# Designing a minibinder for an HPt domain-containing protein

The target is an HPt domain-containing protein from Saccharobesus litoralis.

Target sequence: MAGDDLFYVKLRALQDSEKHATVNIDAISEFTGNLSKNELNDLLDQYLQSWRAKHQDMQAAVSNEDFKLLKRLSHSLKSSAVCLGAKKVELLALLLERLCDKKNIPVKKVNVATLALLEQLAMVTQKIQQAIQNEH

Starting binder sequence: MSEKEKNYLEFFRAKLERLRKFFRELKKDEGDEIFAEDLILAVNLMYYILVVAIYRNGIDSEEYYKLYKEFKKLLKEAEKIFKKIKRKNKQ

Folding the sequences together gives this model.
């Protein structure tokens, strides 16, 4: 059971890390400048809607113990998280994907990792929503 | 090339390599509609940001134009696979 203690320590460290960005909208804005805010907001809105849907689907998947679907959702999130600079989402999704890929799935670890990822998804979607709403 | 333009180039090259890896994974599992949709969103964001970087911010180099072509090609291939998956999943 020493491996279980290490898992929860690593998960807590990842959740608490100030070095891993929740999302990096400022870097995206640097590339696009002021003249592209409306078009950027349209793309961010597509991400917002997609990630809110994934939050709901992951919540349902973990409740139904549909670990195959949870693995697919986690794997998918990595690609969109990379391009948003959402490093915590990327790392938590990788962790959850690995847990759901085990022969004997550690359900308690999956539940805890899923809740941590869902919390990060809520934080990112809130930040995206705030970025869109601050536009005049 | 300015330091800012070198940083942009490195950023887009890094993202292109990550997306190429994901695209190879999608090709191995052509039935994964969820993954295909997310990959299209990610490629679209990078393609849009790159187009704006080249056109509106005055970045004019052959290296950036080469990246533009690679992202455009990747987007077209991703959309093709997604349409194929949608037809297959409709039954």
């Amino acid at each position: 059971m020493a491996g279980d203690d290490l898992f929860y320590v690593k998960l807590r460290a990842l959740q608490d890390s100030e070095k891993h960005a929740t999302v990096n909208i400022d870097a995206i804005s640097e590339f696009t400048g002021n003249l592209s805010k409306n078009e950027l907001n349209d793309l961010l809105d597509q991400y917002l809607q997609s990630w809110r849907a994934k939050h709901q689907d992951m919540q349902a998947a973990v409740s139904n113990e549909d670990f195959k679907l949870l693995k697919r959702l986690s794997h998918s999130l990595k690609s969109s998280a990379v391009c948003l600079g959402a490093k915590k989402v990327e790392l938590l999704a990788l962790l959850l994907e690995r847990l759901c890929d085990k022969k004997n799935i550690p359900v308690k670890k999956v539940n805890v990792a899923t809740l941590a990822l869902l919390e990060q998804l809520a934080m990112v979607t809130q930040k995206i929503q705030q970025a869109i709403q601050n536009e005049h | 090339m300015s330091e800012k333009e070198k940083n942009y180039l490195e950023f887009f090259r890094a993202k292109l390599e990550r997306l190429r890896k994901f695209f190879r994974e999608l090709k191995k599992d052509e039935g994964d509609e969820i993954f295909a949709e997310d990959l299209i969103l990610a490629v679209n964001l990078m393609y849009y940001i790159l187009v704006v970087a080249i056109y509106r911010n005055g970045i004019d180099s052959e290296e950036y134009y080469k990246l533009y072509k690679e992202f455009k090609k990747l987007l077209k291939e991703a959309e093709k696979i997604f349409k194929k998956i949608k037809r297959k999943n409709k039954q």

Every structure and outcome here reflects how a computer model sees the interface, and none is a laboratory measurement.

## The helices facing target Cys83 and Phe31

Step 1. In the binder's second helix, Met46 rests on target Cys83 and Val52 on target Thr32. What does p.Met46Leu/p.Val52Met do?

Prediction: The variant is a poorer predicted binder than the starting design, which remains the reference. Both new residues keep those partners, but binder Leu19 and Ala42 lose target Cys83, and binder Phe12 loses target Phe31. Nearby packing may be disturbed.

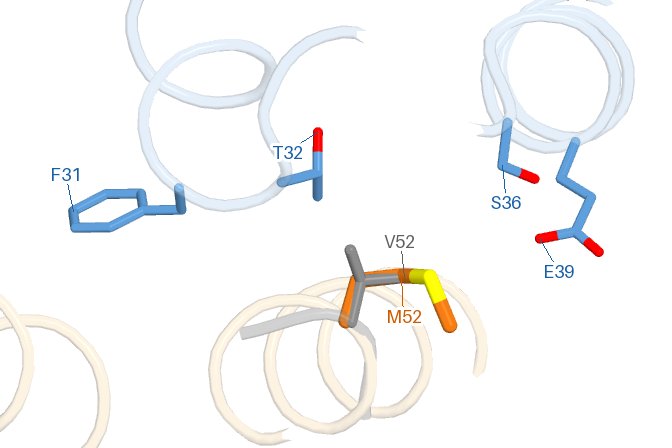
p.Val52Met near target Phe31, Thr32, Ser36 and Glu39, with the old side chain gray, the new one orange and target residues blue. Throughout, dashed lines are the polar contacts of just the one model drawn; only those that persist from model to model count as bonds in the text.

Step 2. Binder Leu19, in the first helix, and Ala42, in the second, both touch target Cys83, and the Ala42 backbone hydrogen-bonds to target Tyr47. How does p.Leu19Asp/p.Ala42Asp fare?

Prediction: The modelled interaction gets weaker. Asp19 has no stable partner, while Asp42 hydrogen-bonds to target Tyr47 and meets Ser80 and Cys83. Burying charge in this largely nonpolar patch is probably costly.

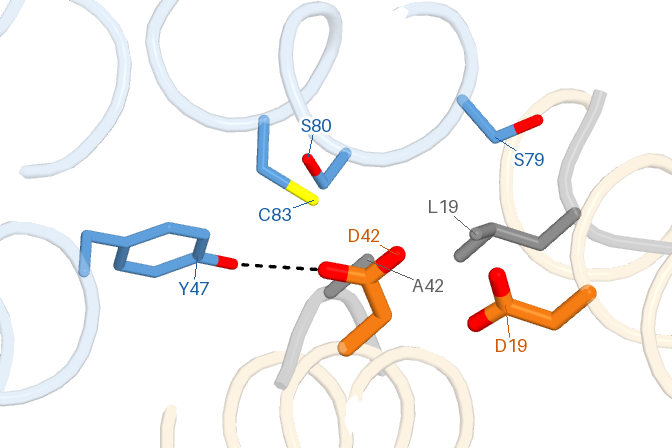
p.Leu19Asp/p.Ala42Asp beside target Tyr47, Ser79, Ser80 and Cys83.

Step 3. In the second helix, binder Leu41 lies against target Gln46 and Tyr47, and Leu45 against target Leu43, Tyr47, Cys83 and Leu84. What follows from p.Leu41Gly/p.Leu45Thr?

Prediction: The pair is predicted to be severely deleterious, and the binder cannot be placed reliably. Smaller side chains likely leave a hydrophobic surface uncovered, and glycine may loosen the helix.

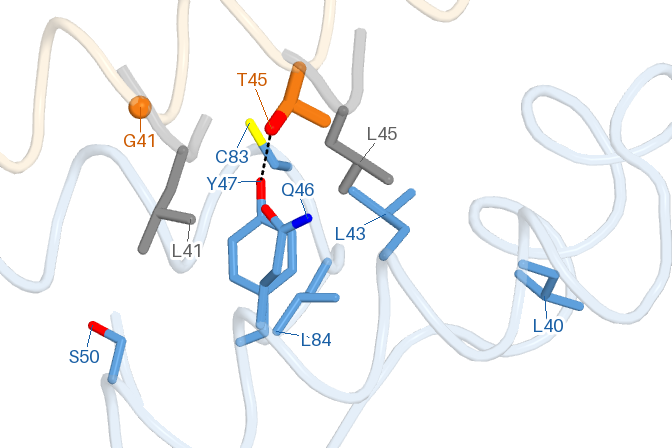
p.Leu41Gly/p.Leu45Thr with target Leu43, Gln46, Tyr47, Cys83 and Leu84.

Step 4. In the first helix, binder Lys4 grazes target Glu30 and Phe12 sits against target Phe31. What is the effect of p.Lys4Thr/p.Phe12Tyr?

Prediction: It is predicted to diminish binding. Thr4 makes no lasting contact, and Tyr12 only brushes target Phe31. The added hydroxyl may fit poorly here, though the loss of lysine could also contribute.

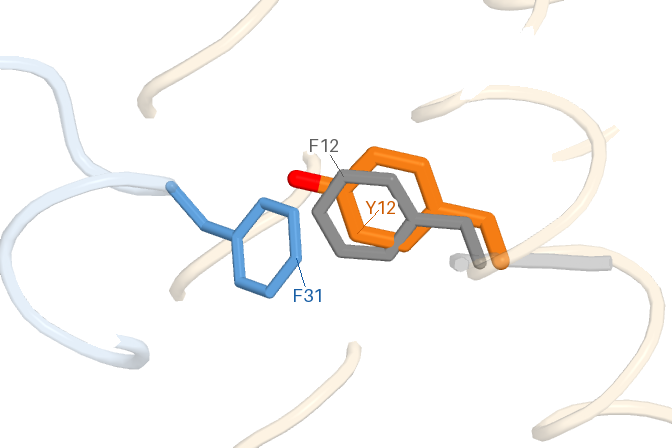
p.Phe12Tyr next to target Phe31.

Step 5. Binder Ala42 adjoins target Tyr47 and Cys83, while Ile49, farther along the second helix, nestles among target Ile28, Phe31 and Thr32. What happens with p.Ala42Gln/p.Ile49Phe?

Prediction: The result is a much poorer predicted binder, with no dependable docking position. Both substitutions add bulk, so crowding is plausible at either site.

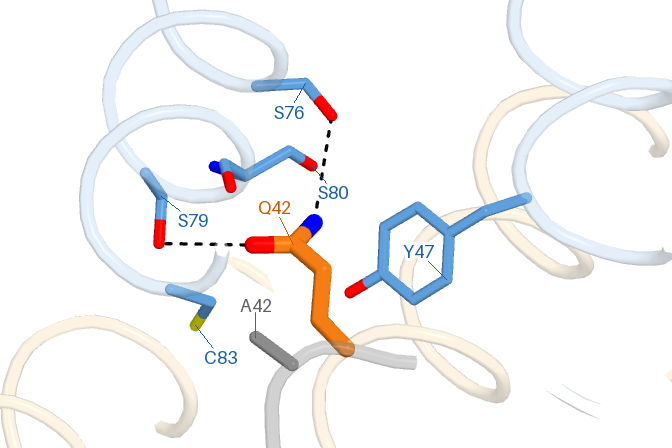
p.Ala42Gln amid target Tyr47, Ser79, Ser80 and Cys83.

Step 6. With binder Ala42 still by target Tyr47 and Cys83, and Ile49 by target Ile28, Phe31 and Thr32, how does p.Ala42Glu/p.Ile49Tyr compare with the reference?

Prediction: The modelled interaction gets far weaker, again without a trustworthy arrangement. A longer polar residue at 42 and a ring at 49 may each be too large, but these pairs cannot separate them.

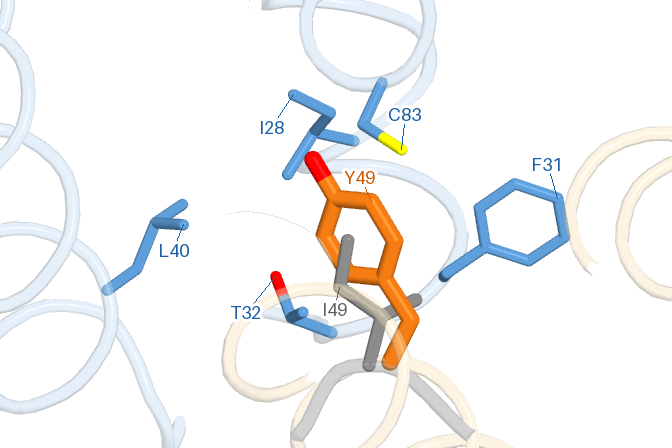
p.Ile49Tyr, laid onto the earlier design's pose, with target Ile28, Phe31 and Thr32.

Step 7. Binder Leu45 contacts target Leu43, Tyr47, Cys83 and Leu84, a helical turn from where Ile49 meets target Ile28, Phe31 and Thr32. What does p.Leu45Pro/p.Ile49Leu do?

Prediction: This combination is predicted to be deleterious, so the starting design stays the reference. Pro45 retains only target Leu43 and Tyr47, while Leu49 keeps Thr32 but trades Ile28 and Phe31 for Leu35. Proline probably strains the helix and covers less of the hydrophobic patch.

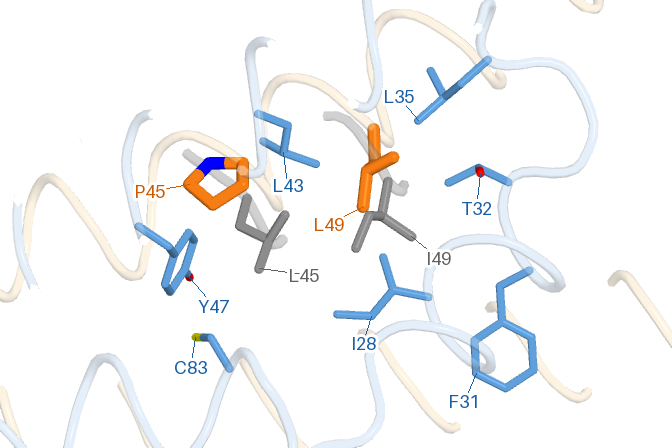
p.Leu45Pro/p.Ile49Leu near target Ile28, Phe31, Thr32, Leu35, Leu43, Tyr47 and Cys83.

## The connecting loop and the surfaces around target Thr32 and Ser79

Step 8. Binder Gly31, in the loop between the helices, has no regular target partner, and Val52 touches target Thr32. How does p.Gly31Pro/p.Val52Met fare?

Prediction: It is predicted to boost binding and becomes the reference. Pro31 stays clear of the target, while Met52 keeps target Thr32, which binder Arg56 now also reaches. Proline may stiffen the loop. Since Met52 also appears in step 1, its partner substitution seems to matter, but neither change here is tested alone.

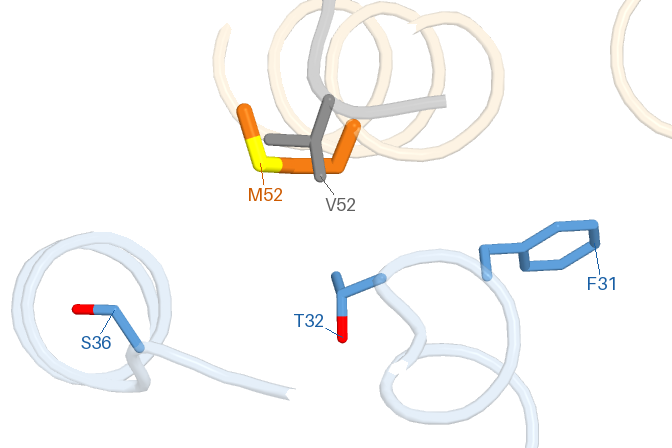
p.Val52Met alongside target Phe31, Thr32 and Ser36.

Step 9. In the first helix, binder Phe12 meets target Phe31, and Phe22 spans target Lys78, Ser79 and Val82. What comes of p.Phe12Leu/p.Phe22Asp?

Prediction: This is a poorer predicted binder than the reference. Leu12 and neighboring Phe11 both lose target Phe31, and Asp22 offers only a hydrogen bond to target Ser79. That bond probably cannot replace the broad contact of the rings.

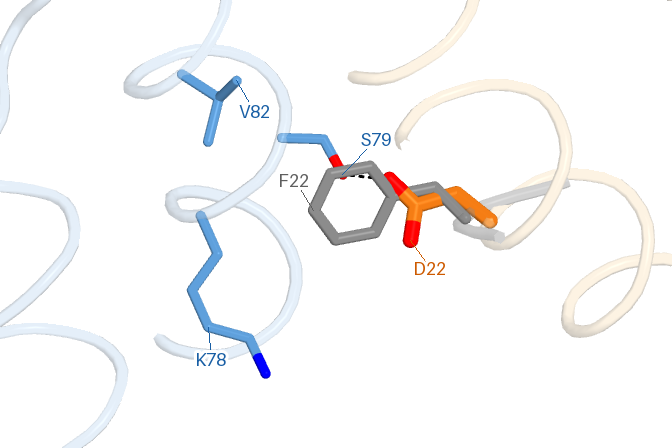
p.Phe22Asp facing target Lys78, Ser79 and Val82.

Step 10. Early in the second helix, binder Asp38 hydrogen-bonds to target Ser50 and Ser76, touches Ser80 and forms a salt bridge with Lys54. Binder Tyr55, near the far end, has no consistent partner. What does p.Asp38Ser/p.Tyr55Arg do?

Prediction: The modelled interaction gets stronger, and both substitutions join the reference. Ser38 touches target Ser76 and hydrogen-bonds to its backbone, while Arg55 makes no stable contact. The contacts do not explain the gain, although a neutral serine may be cheaper to bury than aspartate.

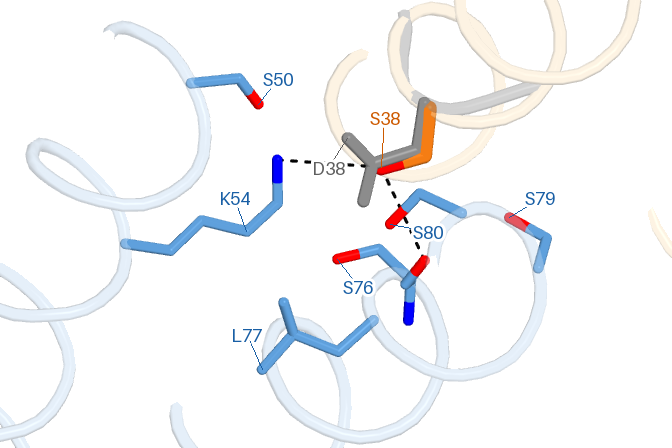
p.Asp38Ser among target Ser50, Lys54, Ser76, Ser79 and Ser80.

## The second helix along target Leu43 and Tyr47

Step 11. In the reference, binder Phe35 lies against target His75 and Ser79, and Leu45 against target Tyr47, Cys83 and Leu84. What is the effect of p.Phe35Ile/p.Leu45Phe?

Prediction: The variant is a better predicted binder and takes over as the reference. Ile35 keeps target His75. Phe45 retains the leucine's partners and adds target Ile28, Leu43 and Leu44. The ring likely fills this hydrophobic pocket more completely, though Ile35 may share the credit.

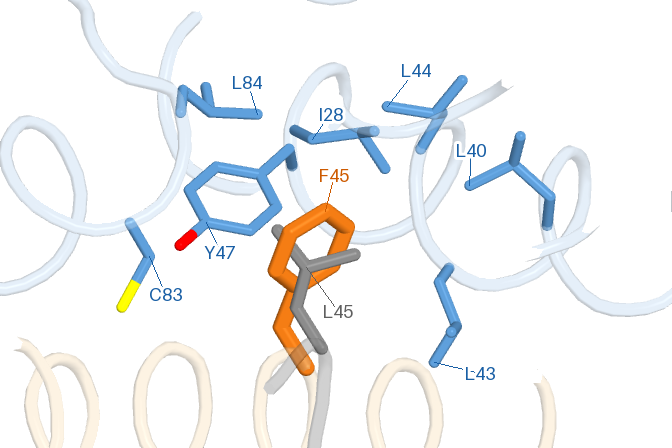
p.Leu45Phe surrounded by target Ile28, Leu43, Leu44, Tyr47, Cys83 and Leu84.

Step 12. Binder Tyr8, in the first helix, touches target Phe31, and Leu41 rests on target Gln46 and Tyr47. How does p.Tyr8Phe/p.Leu41Phe fare?

Prediction: It is predicted to diminish binding sharply. Phe8 keeps target Phe31, but binder Ile49 loses it, and Phe41 holds only a backbone hydrogen bond to target Tyr47. The binder may have shifted in response to either substitution.

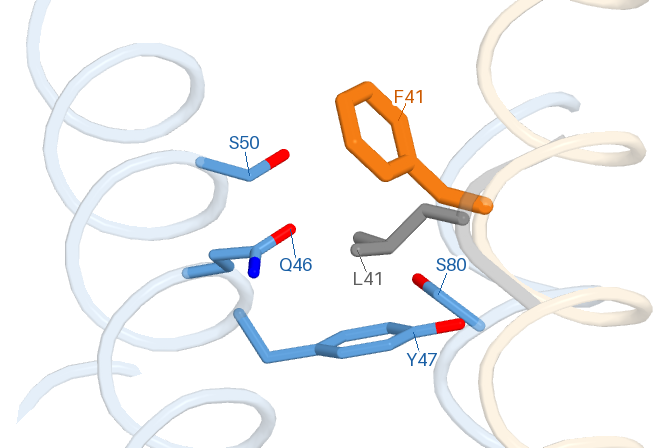
p.Leu41Phe near target Gln46, Tyr47, Ser50 and Ser80.

Step 13. Binder Leu41 contacts target Gln46 and Tyr47, and Tyr48, two turns along, contacts target Leu43. What happens with p.Leu41Phe/p.Tyr48Arg?

Prediction: The pair is predicted to be neutral, and the reference is unchanged. Phe41 keeps both partners and adds target Ser50, while Arg48 still reaches target Leu43. A ring can apparently fit at 41, which casts suspicion on p.Tyr8Phe in step 12, unless Arg48 compensates here.

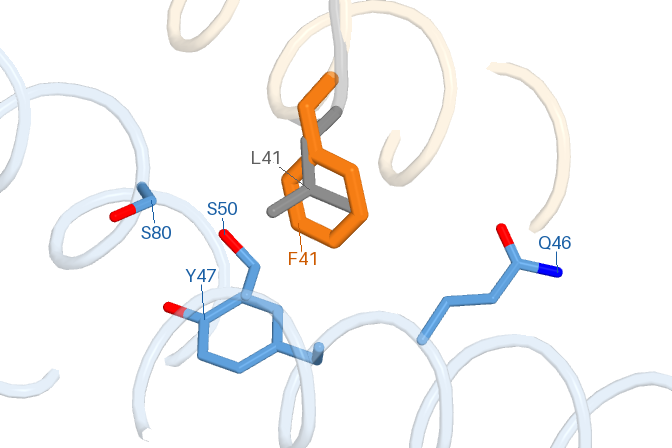
p.Leu41Phe with target Gln46, Tyr47, Ser50 and Ser80.

Step 14. Binder Leu41 sits by target Gln46 and Tyr47, and Ile49 by target Ile28, Phe31 and Thr32. What follows from p.Leu41Phe/p.Ile49Leu?

Prediction: The modelled interaction gets much weaker. Phe41 touches only target Tyr47, and Leu49 only target Ile28. Leu49 also loses target Phe31 in step 7, and Phe41 is tolerated in step 13, suggesting that isoleucine's branching suits position 49.

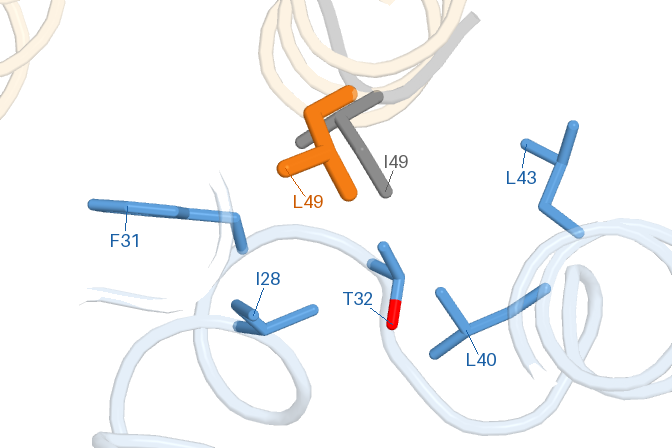
p.Ile49Leu among target Ile28, Phe31, Thr32, Leu40 and Leu43.

Step 15. Binder Phe22 covers target Lys78, Ser79 and Val82, while Ile49 meets target Ile28, Phe31 and Thr32. What does p.Phe22Asn/p.Ile49Tyr do?

Prediction: The model finds no convincing placement, and the variant is a far poorer predicted binder. Every design with a ring at 49 behaves this way, consistent with crowding, though shrinking Phe22 may add to the loss.

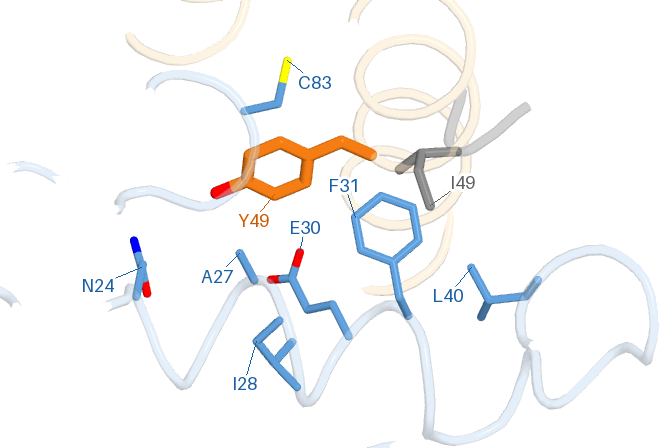
p.Ile49Tyr near target Ile28, Phe31, Leu40 and Cys83.

Step 16. In the second helix, binder Leu39 skims target Ser79, and Asn44 lightly touches target Leu43 and Gln46. How does p.Leu39Val/p.Asn44Pro fare?

Prediction: It is predicted to be strongly deleterious. Val39 still skims target Ser79 and Pro44 target Leu43, so little changes at these positions. Proline cannot donate a backbone hydrogen bond, and it may distort the helix carrying Phe45 and Ile49.

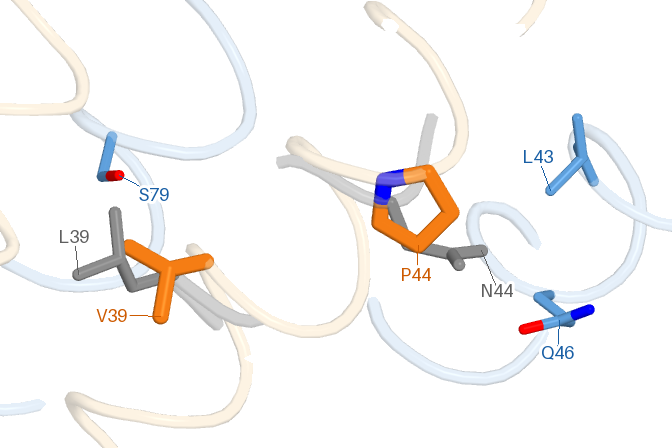
p.Leu39Val/p.Asn44Pro beside target Leu43, Gln46 and Ser79.

## Contacts around target Glu39, Arg72 and His75

Step 17. Binder Met46 touches target Cys83, and Met52 stretches across target Thr32, Ser36 and Glu39. What comes of p.Met46Leu/p.Met52Leu?

Prediction: Binding is predicted to diminish greatly. Leu46 keeps target Cys83, but binder Leu19 loses it, as in step 1. Leu52 exchanges the methionine's partners for target Leu35. A flexible, unbranched chain may fit better at either position.

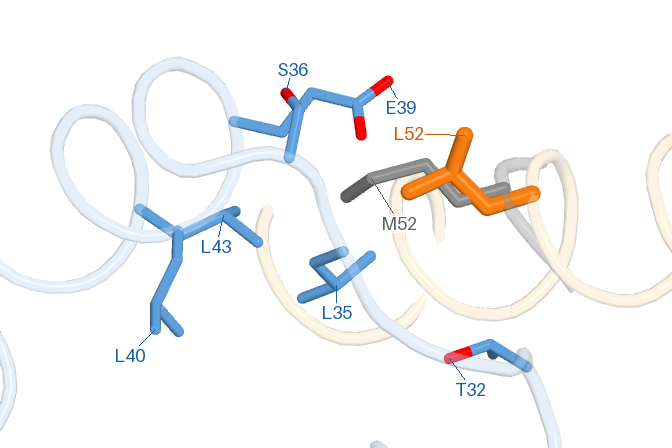
p.Met52Leu with target Thr32, Leu35, Ser36 and Glu39.

Step 18. Binder Lys15, in the first helix, hydrogen-bonds to the backbone of target Val82, and Asp32, in the loop, forms a salt bridge with target Arg72. What is the effect of p.Lys15Arg/p.Asp32Tyr?

Prediction: This variant is a much poorer predicted binder. Arg15 preserves the hydrogen bond, whereas Tyr32 touches target Arg72 without pairing with its charge. The missing salt bridge is the likelier cause, though it is not isolated.

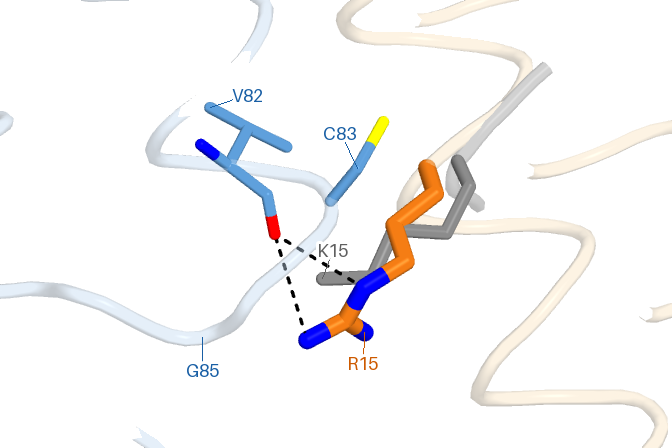
p.Lys15Arg near target Val82, Cys83 and Gly85.

Step 19. In the first helix, binder Phe12 lies against target Phe31, and Glu25 touches and hydrogen-bonds to target His75. How does p.Phe12Tyr/p.Glu25Lys fare?

Prediction: The modelled interaction gets far weaker, and the reference stands. Tyr12 makes only glancing contact with target Phe31, as in step 4. Lys25 touches target His75 but loses the hydrogen bond, and its positive charge may be unwelcome near target Arg72 and Lys78.

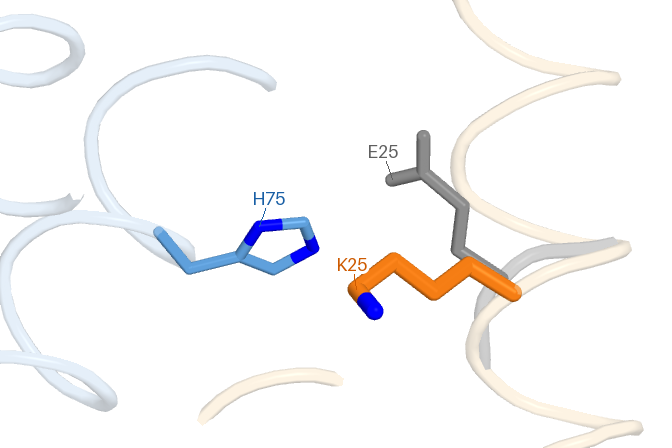
p.Glu25Lys next to target His75.

## The interface as a whole

The best design is the reference from step 11, carrying p.Gly31Pro/p.Phe35Ile/p.Asp38Ser/p.Leu45Phe/p.Val52Met/p.Tyr55Arg. It is a far better predicted binder than the starting design, and its interface is modelled with confidence.

Final binder sequence: MSEKEKNYLEFFRAKLERLRKFFRELKKDEPDEIIAESLILAVNFMYYILVMAIRRNGIDSEEYYKLYKEFKKLLKEAEKIFKKIKRKNKQ

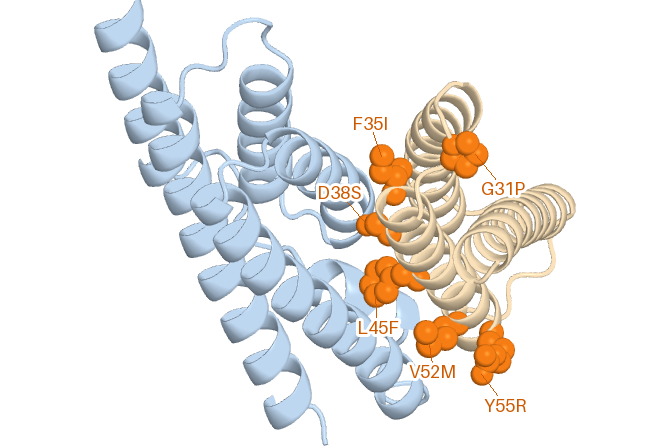
The whole final complex, with the target pale blue, the binder pale orange and side chains that differ from the start shown as orange spheres.

Because the substitutions come in pairs, preferences at single positions are inferences. The predictions favor a hydrophobic center on an unbroken second helix. Binder position 45 suits a large nonpolar residue, with phenylalanine reaching from target Ile28 to Tyr47 and Leu84. Position 49 favors isoleucine against target Ile28, Phe31 and Thr32. Position 41 takes leucine, or phenylalanine in one pairing, while small, uncharged residues suit 38 and 42.

Around that center, the favored design has binder Leu19 and Met46 on target Cys83, and Met52 across target Thr32, Ser36 and Glu39. Aromatic binder residues at 8, 11 and 12 gather around target Phe31, and Phe22 covers target Lys78, Ser79 and Val82. At the edges, binder Glu25 pairs with target His75, Asp32 with target Arg72, Arg18 with target Glu90 and, in the final model, Arg55 with target Glu39. Proline is accommodated in the binder's loop at 31.

The predictions argue against proline within the second helix, rings or leucine at 49, charged or long polar side chains at 42, and small residues at 41 and 45. They also disfavor replacing binder Phe12 or Phe22, or giving up the acidic side chains facing target Arg72 and His75.